The surface this nanobody covers on its target, an HNH endonuclease family protein from an unclassified Pseudomonas, is part helix and part loop. The helices offer mostly small or hydrophobic side chains, with a few charges among them, while a loop rich in glycine exposes its backbone. All effects on binding described here come from a model that predicts structures, and neither the structures nor the outcomes have been measured.

Target sequence: MEHIAPSTEPAARPHGYGTYDETFKGEYLNCLGNYLLLSKPHNCAVGNIPFSEKLATYKHTFQQREIATFVSAGGLWDRDAIQVRHDKIVAALMAEL

Starting nanobody: QVQLVESGGGLVQAGGSLRLSCAASGFTLPIVNMAWYRQAPGKEREWVAAINLIYDLIRYADSVKGRFTISRDNAKNTVYLQMNSLKPEDTAVYYCNVITLLDDGTLRQYWGQGTQVTVSA

Modelled complex:
């Protein structure tokens, strides 16, 4: 399981994620909208890097290729992008129950 | 050859209205997001409003909520910004921004040249 926006804010600026305020860290980093299932080799390769670099590795699964469609203004993976993906995942899960 | 053309700017009295247009042409790849930004003299460019075209999601900056409305014309790749109850602090160059999805799965941004909006007291 991969955090798309990493748990630790990258040092690079701009990094392409949202502002790492208390709300972002407390409510968005650890929700379904920010999780992505990766293979173990892929997960080790991406780490704590800017979003644009991470996005370039998301080529293989449908879930990976879909990430780019959720971005907010400016191409950011911020709390708005995470929320949109979270709601989509939750809606899909509820439809299967 | 990709082009973004903003129009609709001008001089207006406080409390007045303007409607900005951004016409996108020459795009052969899917457009994911269209947005309006603005930049006042001596300030950083700031985001104003955006629409994610995949999910039809609209977002506004807090400073413009309830006064500005973003909309689109699906047939023309055109986005509008209806600006009502204009204030002097809305004075800025307004820029259109487009985000496309490239064949390799990454994103590219495009910027228009801007249209001036001036709101007099």
């Amino acid at each position: 399981m991969e955090h798309i926006a990493p748990s630790t804010e990258p040092a690079a600026r701009p990094h392409g994620y949202g502002t790492y305020d208390e709300t972002f860290k407390g409510e968005y980093l650890n929700c379904l909208g920010n999780y992505l299932l990766l293979s173990k080799p892929h997960n080790c390769a991406v780490g704590n890097i800017p979003f644009s670099e991470k996005l370039a590795t998301y080529k293989h699964t449908f879930q990976q290729r879909e990430i780019a469609t959720f971005v907010s203004a400016g191409g950011l993976w911020d709390r708005d992008a995470i929320q949109v993906r979270h709601d989509k995942i939750v809606a899909a899960l509820m439809a299967e129950l | 050859q990709v082009q973004l053309v903003e129009s609709g700017g001008g001089l207006v009295q406080a409390g007045g209205s303007l409607r900005l247009s951004c016409a996108a042409s020459g795009f052969t790849l899917p457009i994911v997001n269209m947005a309006w930004y603005r930049q006042a003299p001596g300030k950083e460019r700031e985001w104003v409003a955006a629409i994610n075209l995949i999910y039809d999601l609209i977002r506004y900056a807090d400073s413009v909520k309830g006064r500005f409305t973003i909309s689109r014309d699906n047939a023309k790749n055109t986005v509008y910004l209806q600006m009502n109850s204009l204030k002097p602090e809305d004075t800025a160059v307004y820029y259109c921004n487009v985000i496309t999805l490239l064949d390799d799965g990454t994103l590219r941004q495009y910027w228009g040249q801007g249209t001036q909006v001036t709101v007099s007291a």

Mutations are always in the binder. Each step modifies the running best, initially the starting nanobody, and is judged against it.

Step 1 is N33Q+N52V+Y55M+D104E. In CDR2, Asn52 hydrogen-bonds to the backbone of target Thr69 and Val71, while Tyr55 hydrogen-bonds to Thr69 and packs against target Thr69, Phe70 and Val84. Asn33 (CDR1) and Asp104 (CDR3) only graze the surface. The set is predicted to diminish binding greatly, leaving no reliable pose. Lost CDR2 hydrogen bonds may contribute, but the four effects cannot be separated.

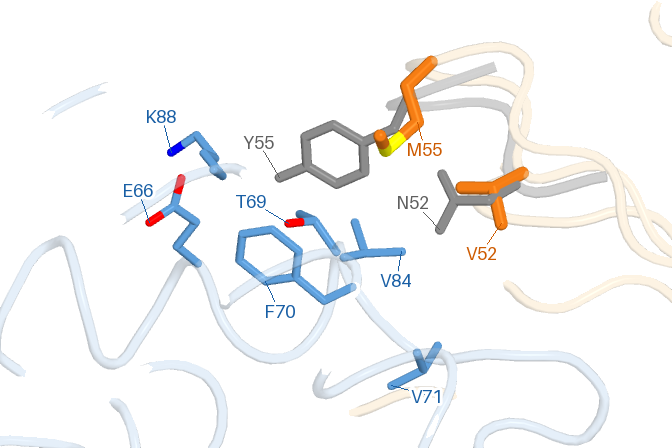
Y55M and N52V, overlaid on the earlier pose near target Thr69, Phe70 and Val71, with old side chains gray, new ones orange and target residues blue. Dashes in these pictures mark polar contacts in a single prediction; the discussion ignores those that don't recur across predictions.

Step 2, Y55I, changes only that tyrosine lying across target Thr69, Phe70 and Val84. The modelled interaction gets much weaker, with no dependable placement. Isoleucine is hydrophobic too, so the ring's reach or its hydroxyl probably matters.

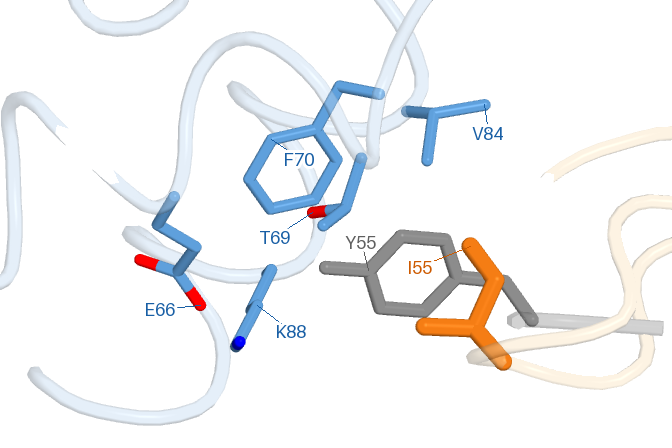
Y55I beside target Thr69, Phe70 and Val84.

Step 3, V32W, enlarges a CDR1 valine that rests on target Thr69. By the model, this variant is far less likely to bind. No credible pose emerges, perhaps because the indole is too bulky.

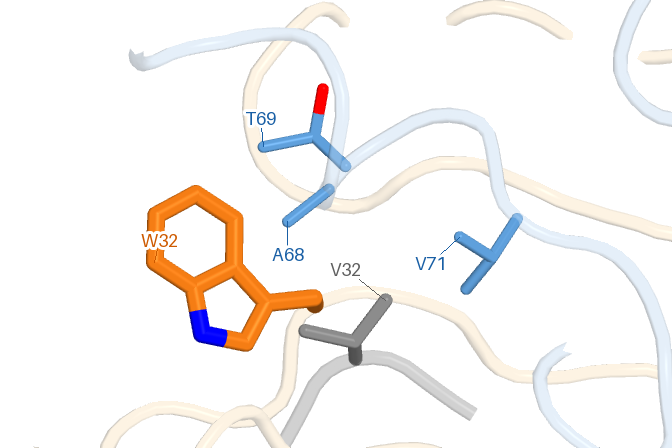
V32W beside target Ala68, Thr69 and Val71.

Step 4, V32H, puts a smaller, polar ring at the same contact with target Thr69. It is predicted to bind much worse, again without a settled pose. The site seems to prefer an aliphatic side chain to a ring.

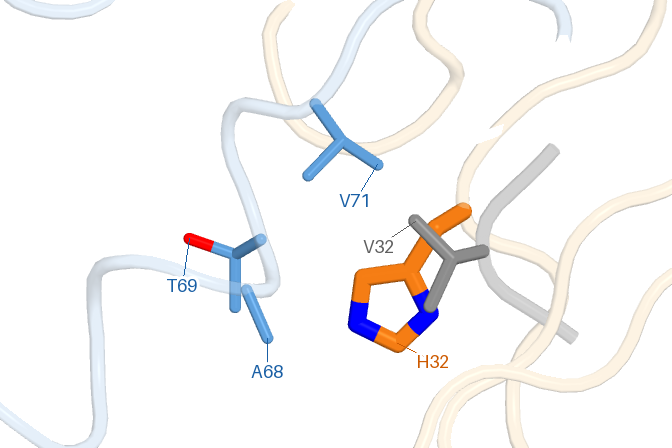
V32H near target Ala68, Thr69 and Val71.

Step 5, I99D, replaces a CDR3 isoleucine lying against target Gly74. The mutation is predicted to boost binding and is carried forward. Asp99 keeps that contact and hydrogen-bonds to the backbone of target Gly74 and Gly75, whose exposed amides plausibly suit a carboxylate. Binder Asn33 also gains backbone hydrogen bonds to target Val71 and Ser72 and packs against Ala73. In exchange, binder Trp47 leaves that alanine, and binder Asn52 loses its bond to Val71.

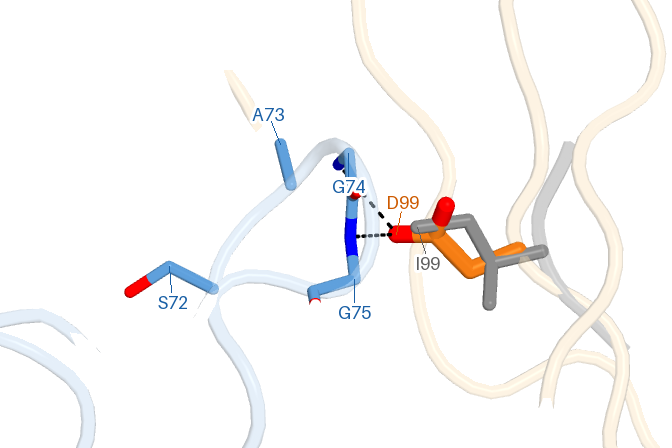
I99D at the target loop from Ser72 to Gly75.

Step 6, R59D, reverses the charge of a CDR2 arginine that forms a salt bridge with target Asp80. The modelled interaction becomes far weaker, and no pose can be trusted. Repulsion has probably replaced attraction.

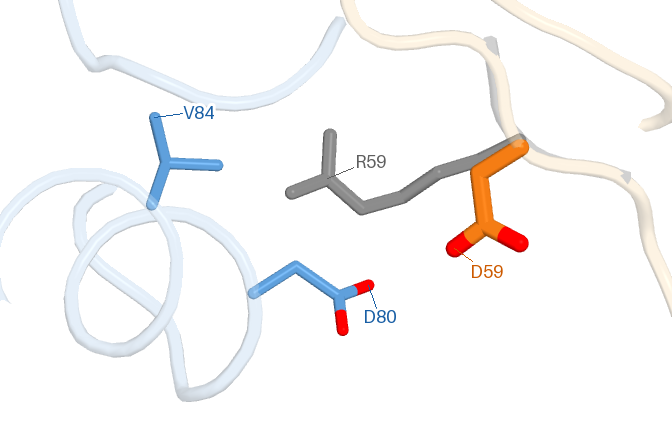
R59D overlaid on the earlier pose, near target Asp80 and Val84.

Step 7, L107I, reshapes a CDR3 leucine touching target Leu55, Ala68 and Val71. The variant is predicted to bind worse. Ile107 touches target Thr69 and Val71 instead, and two backbone hydrogen bonds disappear: binder Asp99 to target Gly75, and binder Gln109 to target Gly74. Branching nearer the backbone may shift CDR3 in this particular design.

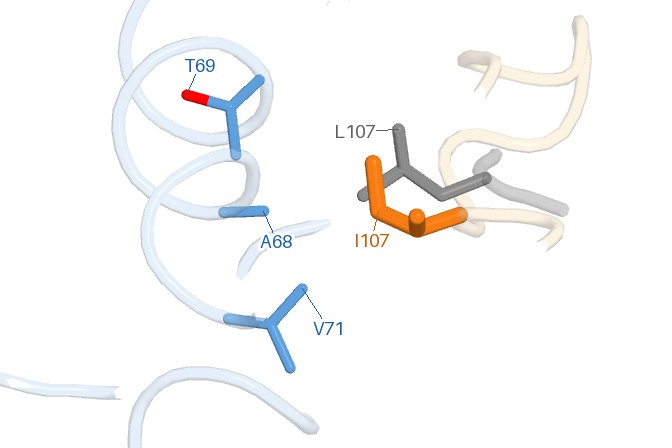
L107I near target Ala68, Thr69 and Val71, with the old binder overlaid on the new pose.

Step 8, V32I, adds one carbon to the valine on target Thr69. The model finds binding more likely, so V32I joins I99D in the running best. Ile32 still meets Thr69, while binder Leu101 gains contact with target Ala68 and binder Leu107 with target Gly75. Binder Gln109 loses its hydrogen bond. A modest aliphatic extension apparently improves the fit where rings do not.

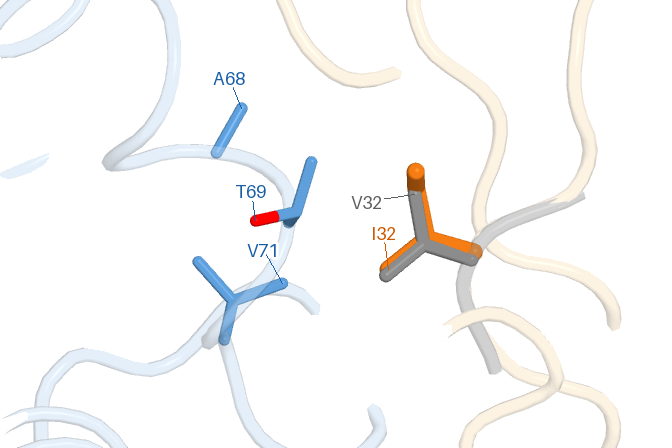
V32I beside target Ala68, Thr69 and Val71.

Step 9, G105P, stiffens CDR3 at a glycine that just brushes target Leu55. This is predicted to diminish binding sharply, and the binder has no reliable placement. Proline may restrict the loop in a way that its present neighbours cannot accommodate.

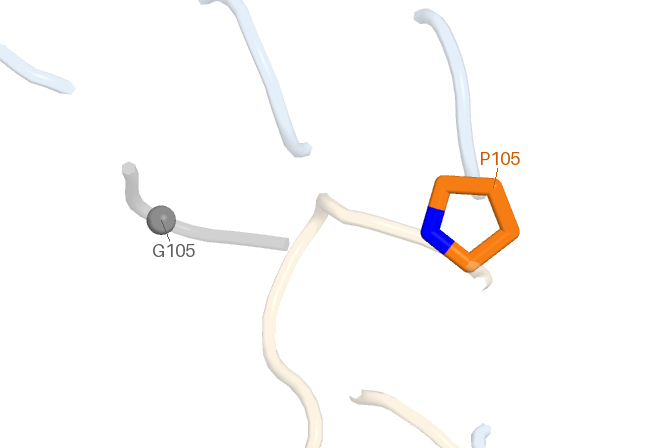
G105P overlaid on the earlier pose, with no target residue close enough to draw.

Step 10, I54L, swaps a CDR2 isoleucine on target Thr69 for its isomer. The modelled interaction gets weaker. Leu54 still touches Thr69, so the contacts do not explain the loss.

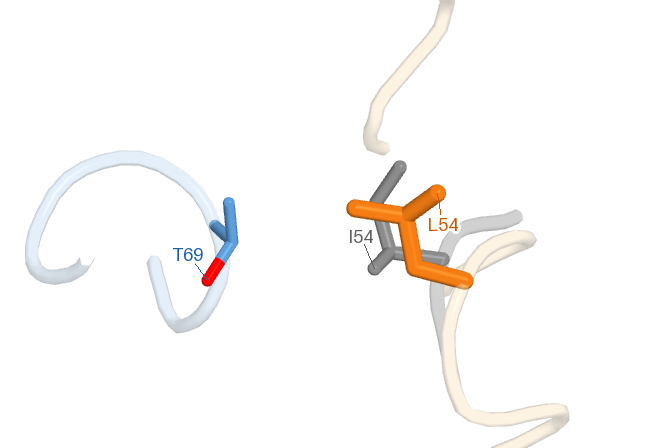
I54L beside target Thr69.

Step 11 repeats L107I, now with Ile32 present and the leucine against target Leu55, Val71 and Gly75. Predicted binding is about unchanged, and the mutation is not kept. Ile107 gives up Leu55 but holds the other two, and this time no hydrogen bonds are lost, which may explain the milder result.

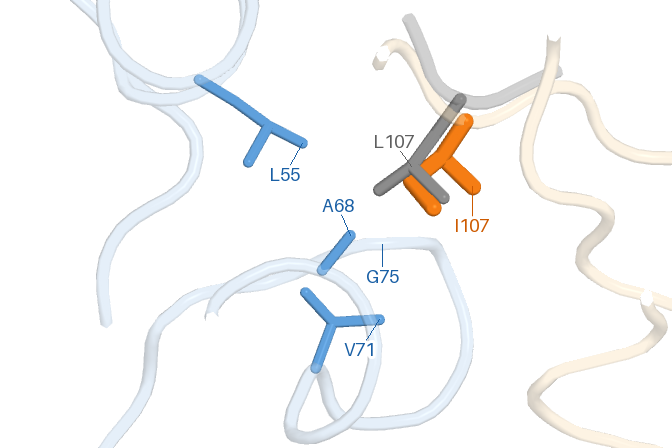
L107I among target Leu55, Val71 and Gly75.

Step 12 is N52F+Y55N+L57F+D99E. Binder Asn52 and Tyr55 hydrogen-bond to target Thr69, Leu57 in CDR2 rests on target Val84, and binder Asp99 holds the glycine loop. The variant is predicted to bind far worse and has no convincing pose. Altering three hydrogen-bonding residues at once is a plausible cause, though none can be singled out.

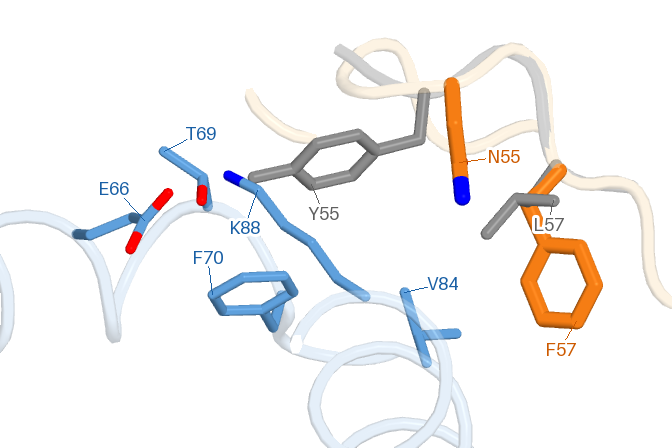
Y55N and L57F overlaid on the earlier pose, near target Thr69, Phe70 and Val84.

Step 13, G105S, gives a small polar side chain to the glycine skimming target Leu55. The modelled interaction stays much the same, so glycine remains. Ser105 packs against target Ala56 and hydrogen-bonds to its backbone, but binder Leu101 loses target Ala68. The gain and loss may cancel.

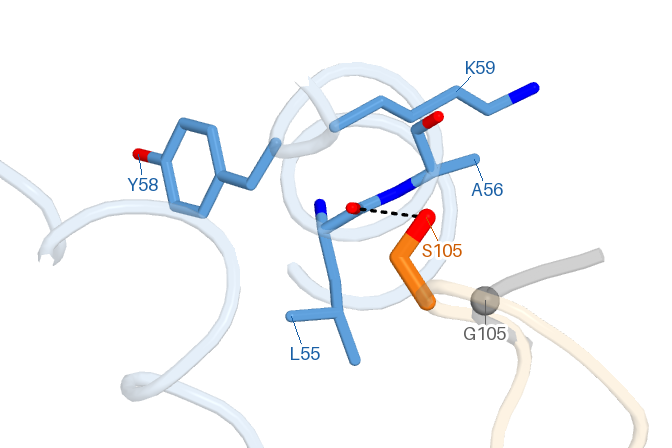
G105S near target Leu55, Ala56 and Lys59.

Step 14 is L57V+D104N+G105P+L107I. Binder Leu57 contacts target Val84, and binder Leu107 contacts target Leu55, Val71 and Gly75. Binder Asp104 and Gly105 only skim target Lys59 and Leu55, respectively. Together the mutations are predicted to boost binding, and all four enter the running best. Pro105 now packs against target Leu55, Ala56 and Lys59, binder Val57 and Ile107 keep their predecessors' contacts, and Asn104 grazes target Ala56. The proline ring may supply useful nonpolar surface once the accompanying changes let the loop accommodate it. No one mutation earns the credit: G105P alone is strongly unfavorable, and L107I alone brings no gain.

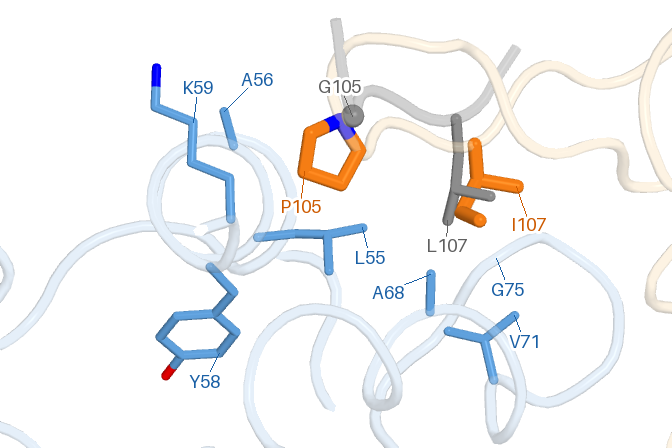
L107I and G105P near target Leu55, Ala56, Lys59 and Val71.

Step 15, N33D, alters the CDR1 asparagine that hydrogen-bonds to the backbone of target Val71 and Ser72 and touches Ala73. Binding is much less likely by the model, which finds no dependable pose. Aspartate has nearly the same shape but lacks the amide donor, so it probably faces backbone carbonyls that it cannot satisfy.

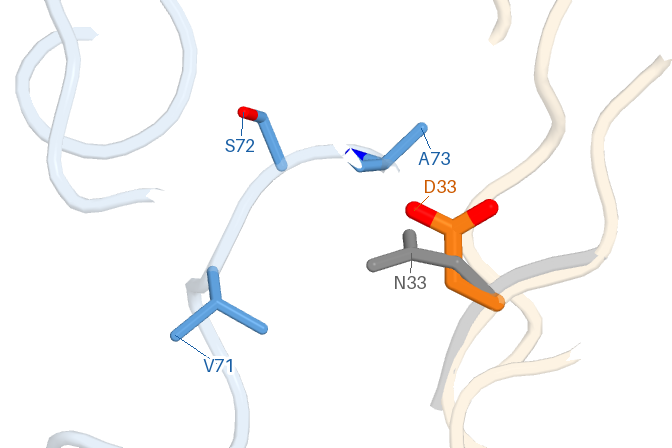
N33D overlaid on the earlier pose, near target Val71, Ser72 and Ala73.

Step 16 is A35S+R59G+L101I+N104G. Binder Arg59 pairs with target Asp80, and binder Leu101 rests on target Ala68. Ala35 (CDR1) and Asn104 (CDR3) lightly touch target Ala73 and Ala56, respectively. The modelled interaction gets far weaker, with no trustworthy placement. Losing the salt bridge is a likely contributor, given step 6, but it is not isolated here.

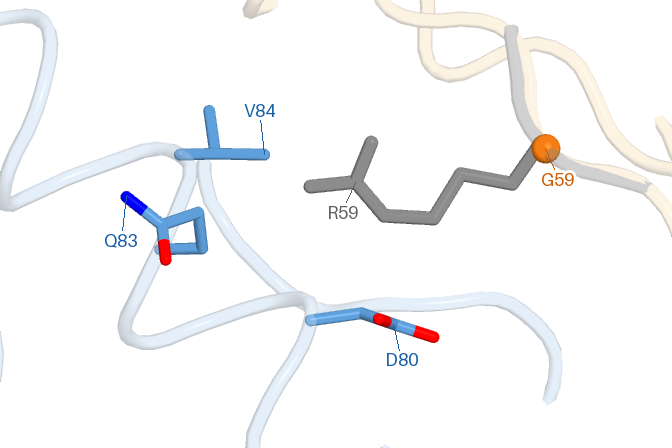
R59G overlaid on the earlier pose, near target Asp80, Gln83 and Val84.

Step 17, T100V, changes a CDR3 threonine that has no consistent contact with the target. Predicted binding hardly moves, and the running best stands. Valine makes no lasting contact either, which probably explains the indifference.

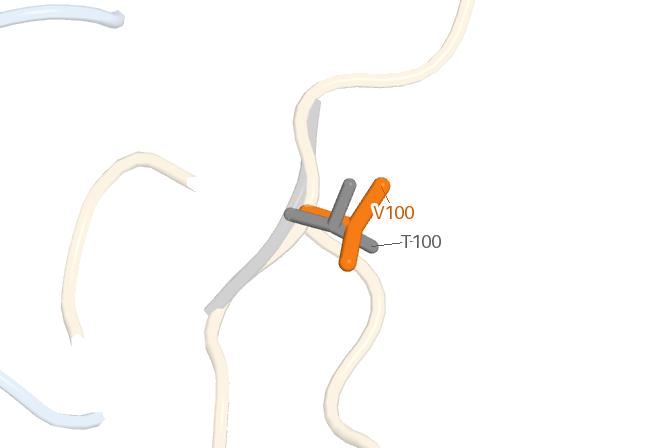
T100V, with no target residue near enough to show.

The overall best is the design from step 14, V32I+L57V+I99D+D104N+G105P+L107I. It is predicted to bind far better than the starting nanobody, with moderate confidence in the modelled interface.

Its sequence: QVQLVESGGGLVQAGGSLRLSCAASGFTLPIINMAWYRQAPGKEREWVAAINLIYDVIRYADSVKGRFTISRDNAKNTVYLQMNSLKPEDTAVYYCNVDTLLDNPTIRQYWGQGTQVTVSA

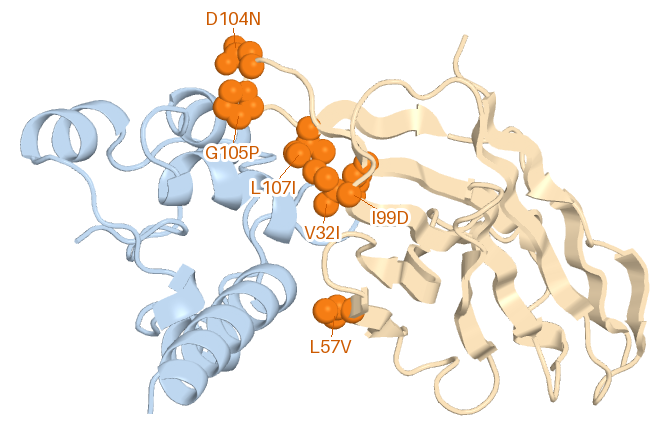
The whole final complex, with the target pale blue, the binder pale orange and side chains that differ from the start as orange spheres.

The predictions favor a binder that meets the backbone of the target's Val71 to Gly75 loop with matched polar groups: an amide at binder position 33 and a short carboxylate at 99. Around target Thr69, they favor isoleucine at binder positions 32 and 54, and a tyrosine at 55 that hydrogen-bonds while reaching target Phe70, Val84 and Lys88. Binder Asn52 adds a backbone hydrogen bond there, though it is never changed alone. Target Asp80 is best served by keeping the positive charge of binder Arg59. In CDR3, nonpolar Leu101, Pro105 and Ile107 cover the target patch around Leu55, Ala68 and Val71, with the proline favored only in combination with L57V+D104N+L107I.

The model disfavors rings at binder position 32, acids at 33 or 59, leucine at 54, removal of the tyrosine at 55, and proline introduced on its own at 105.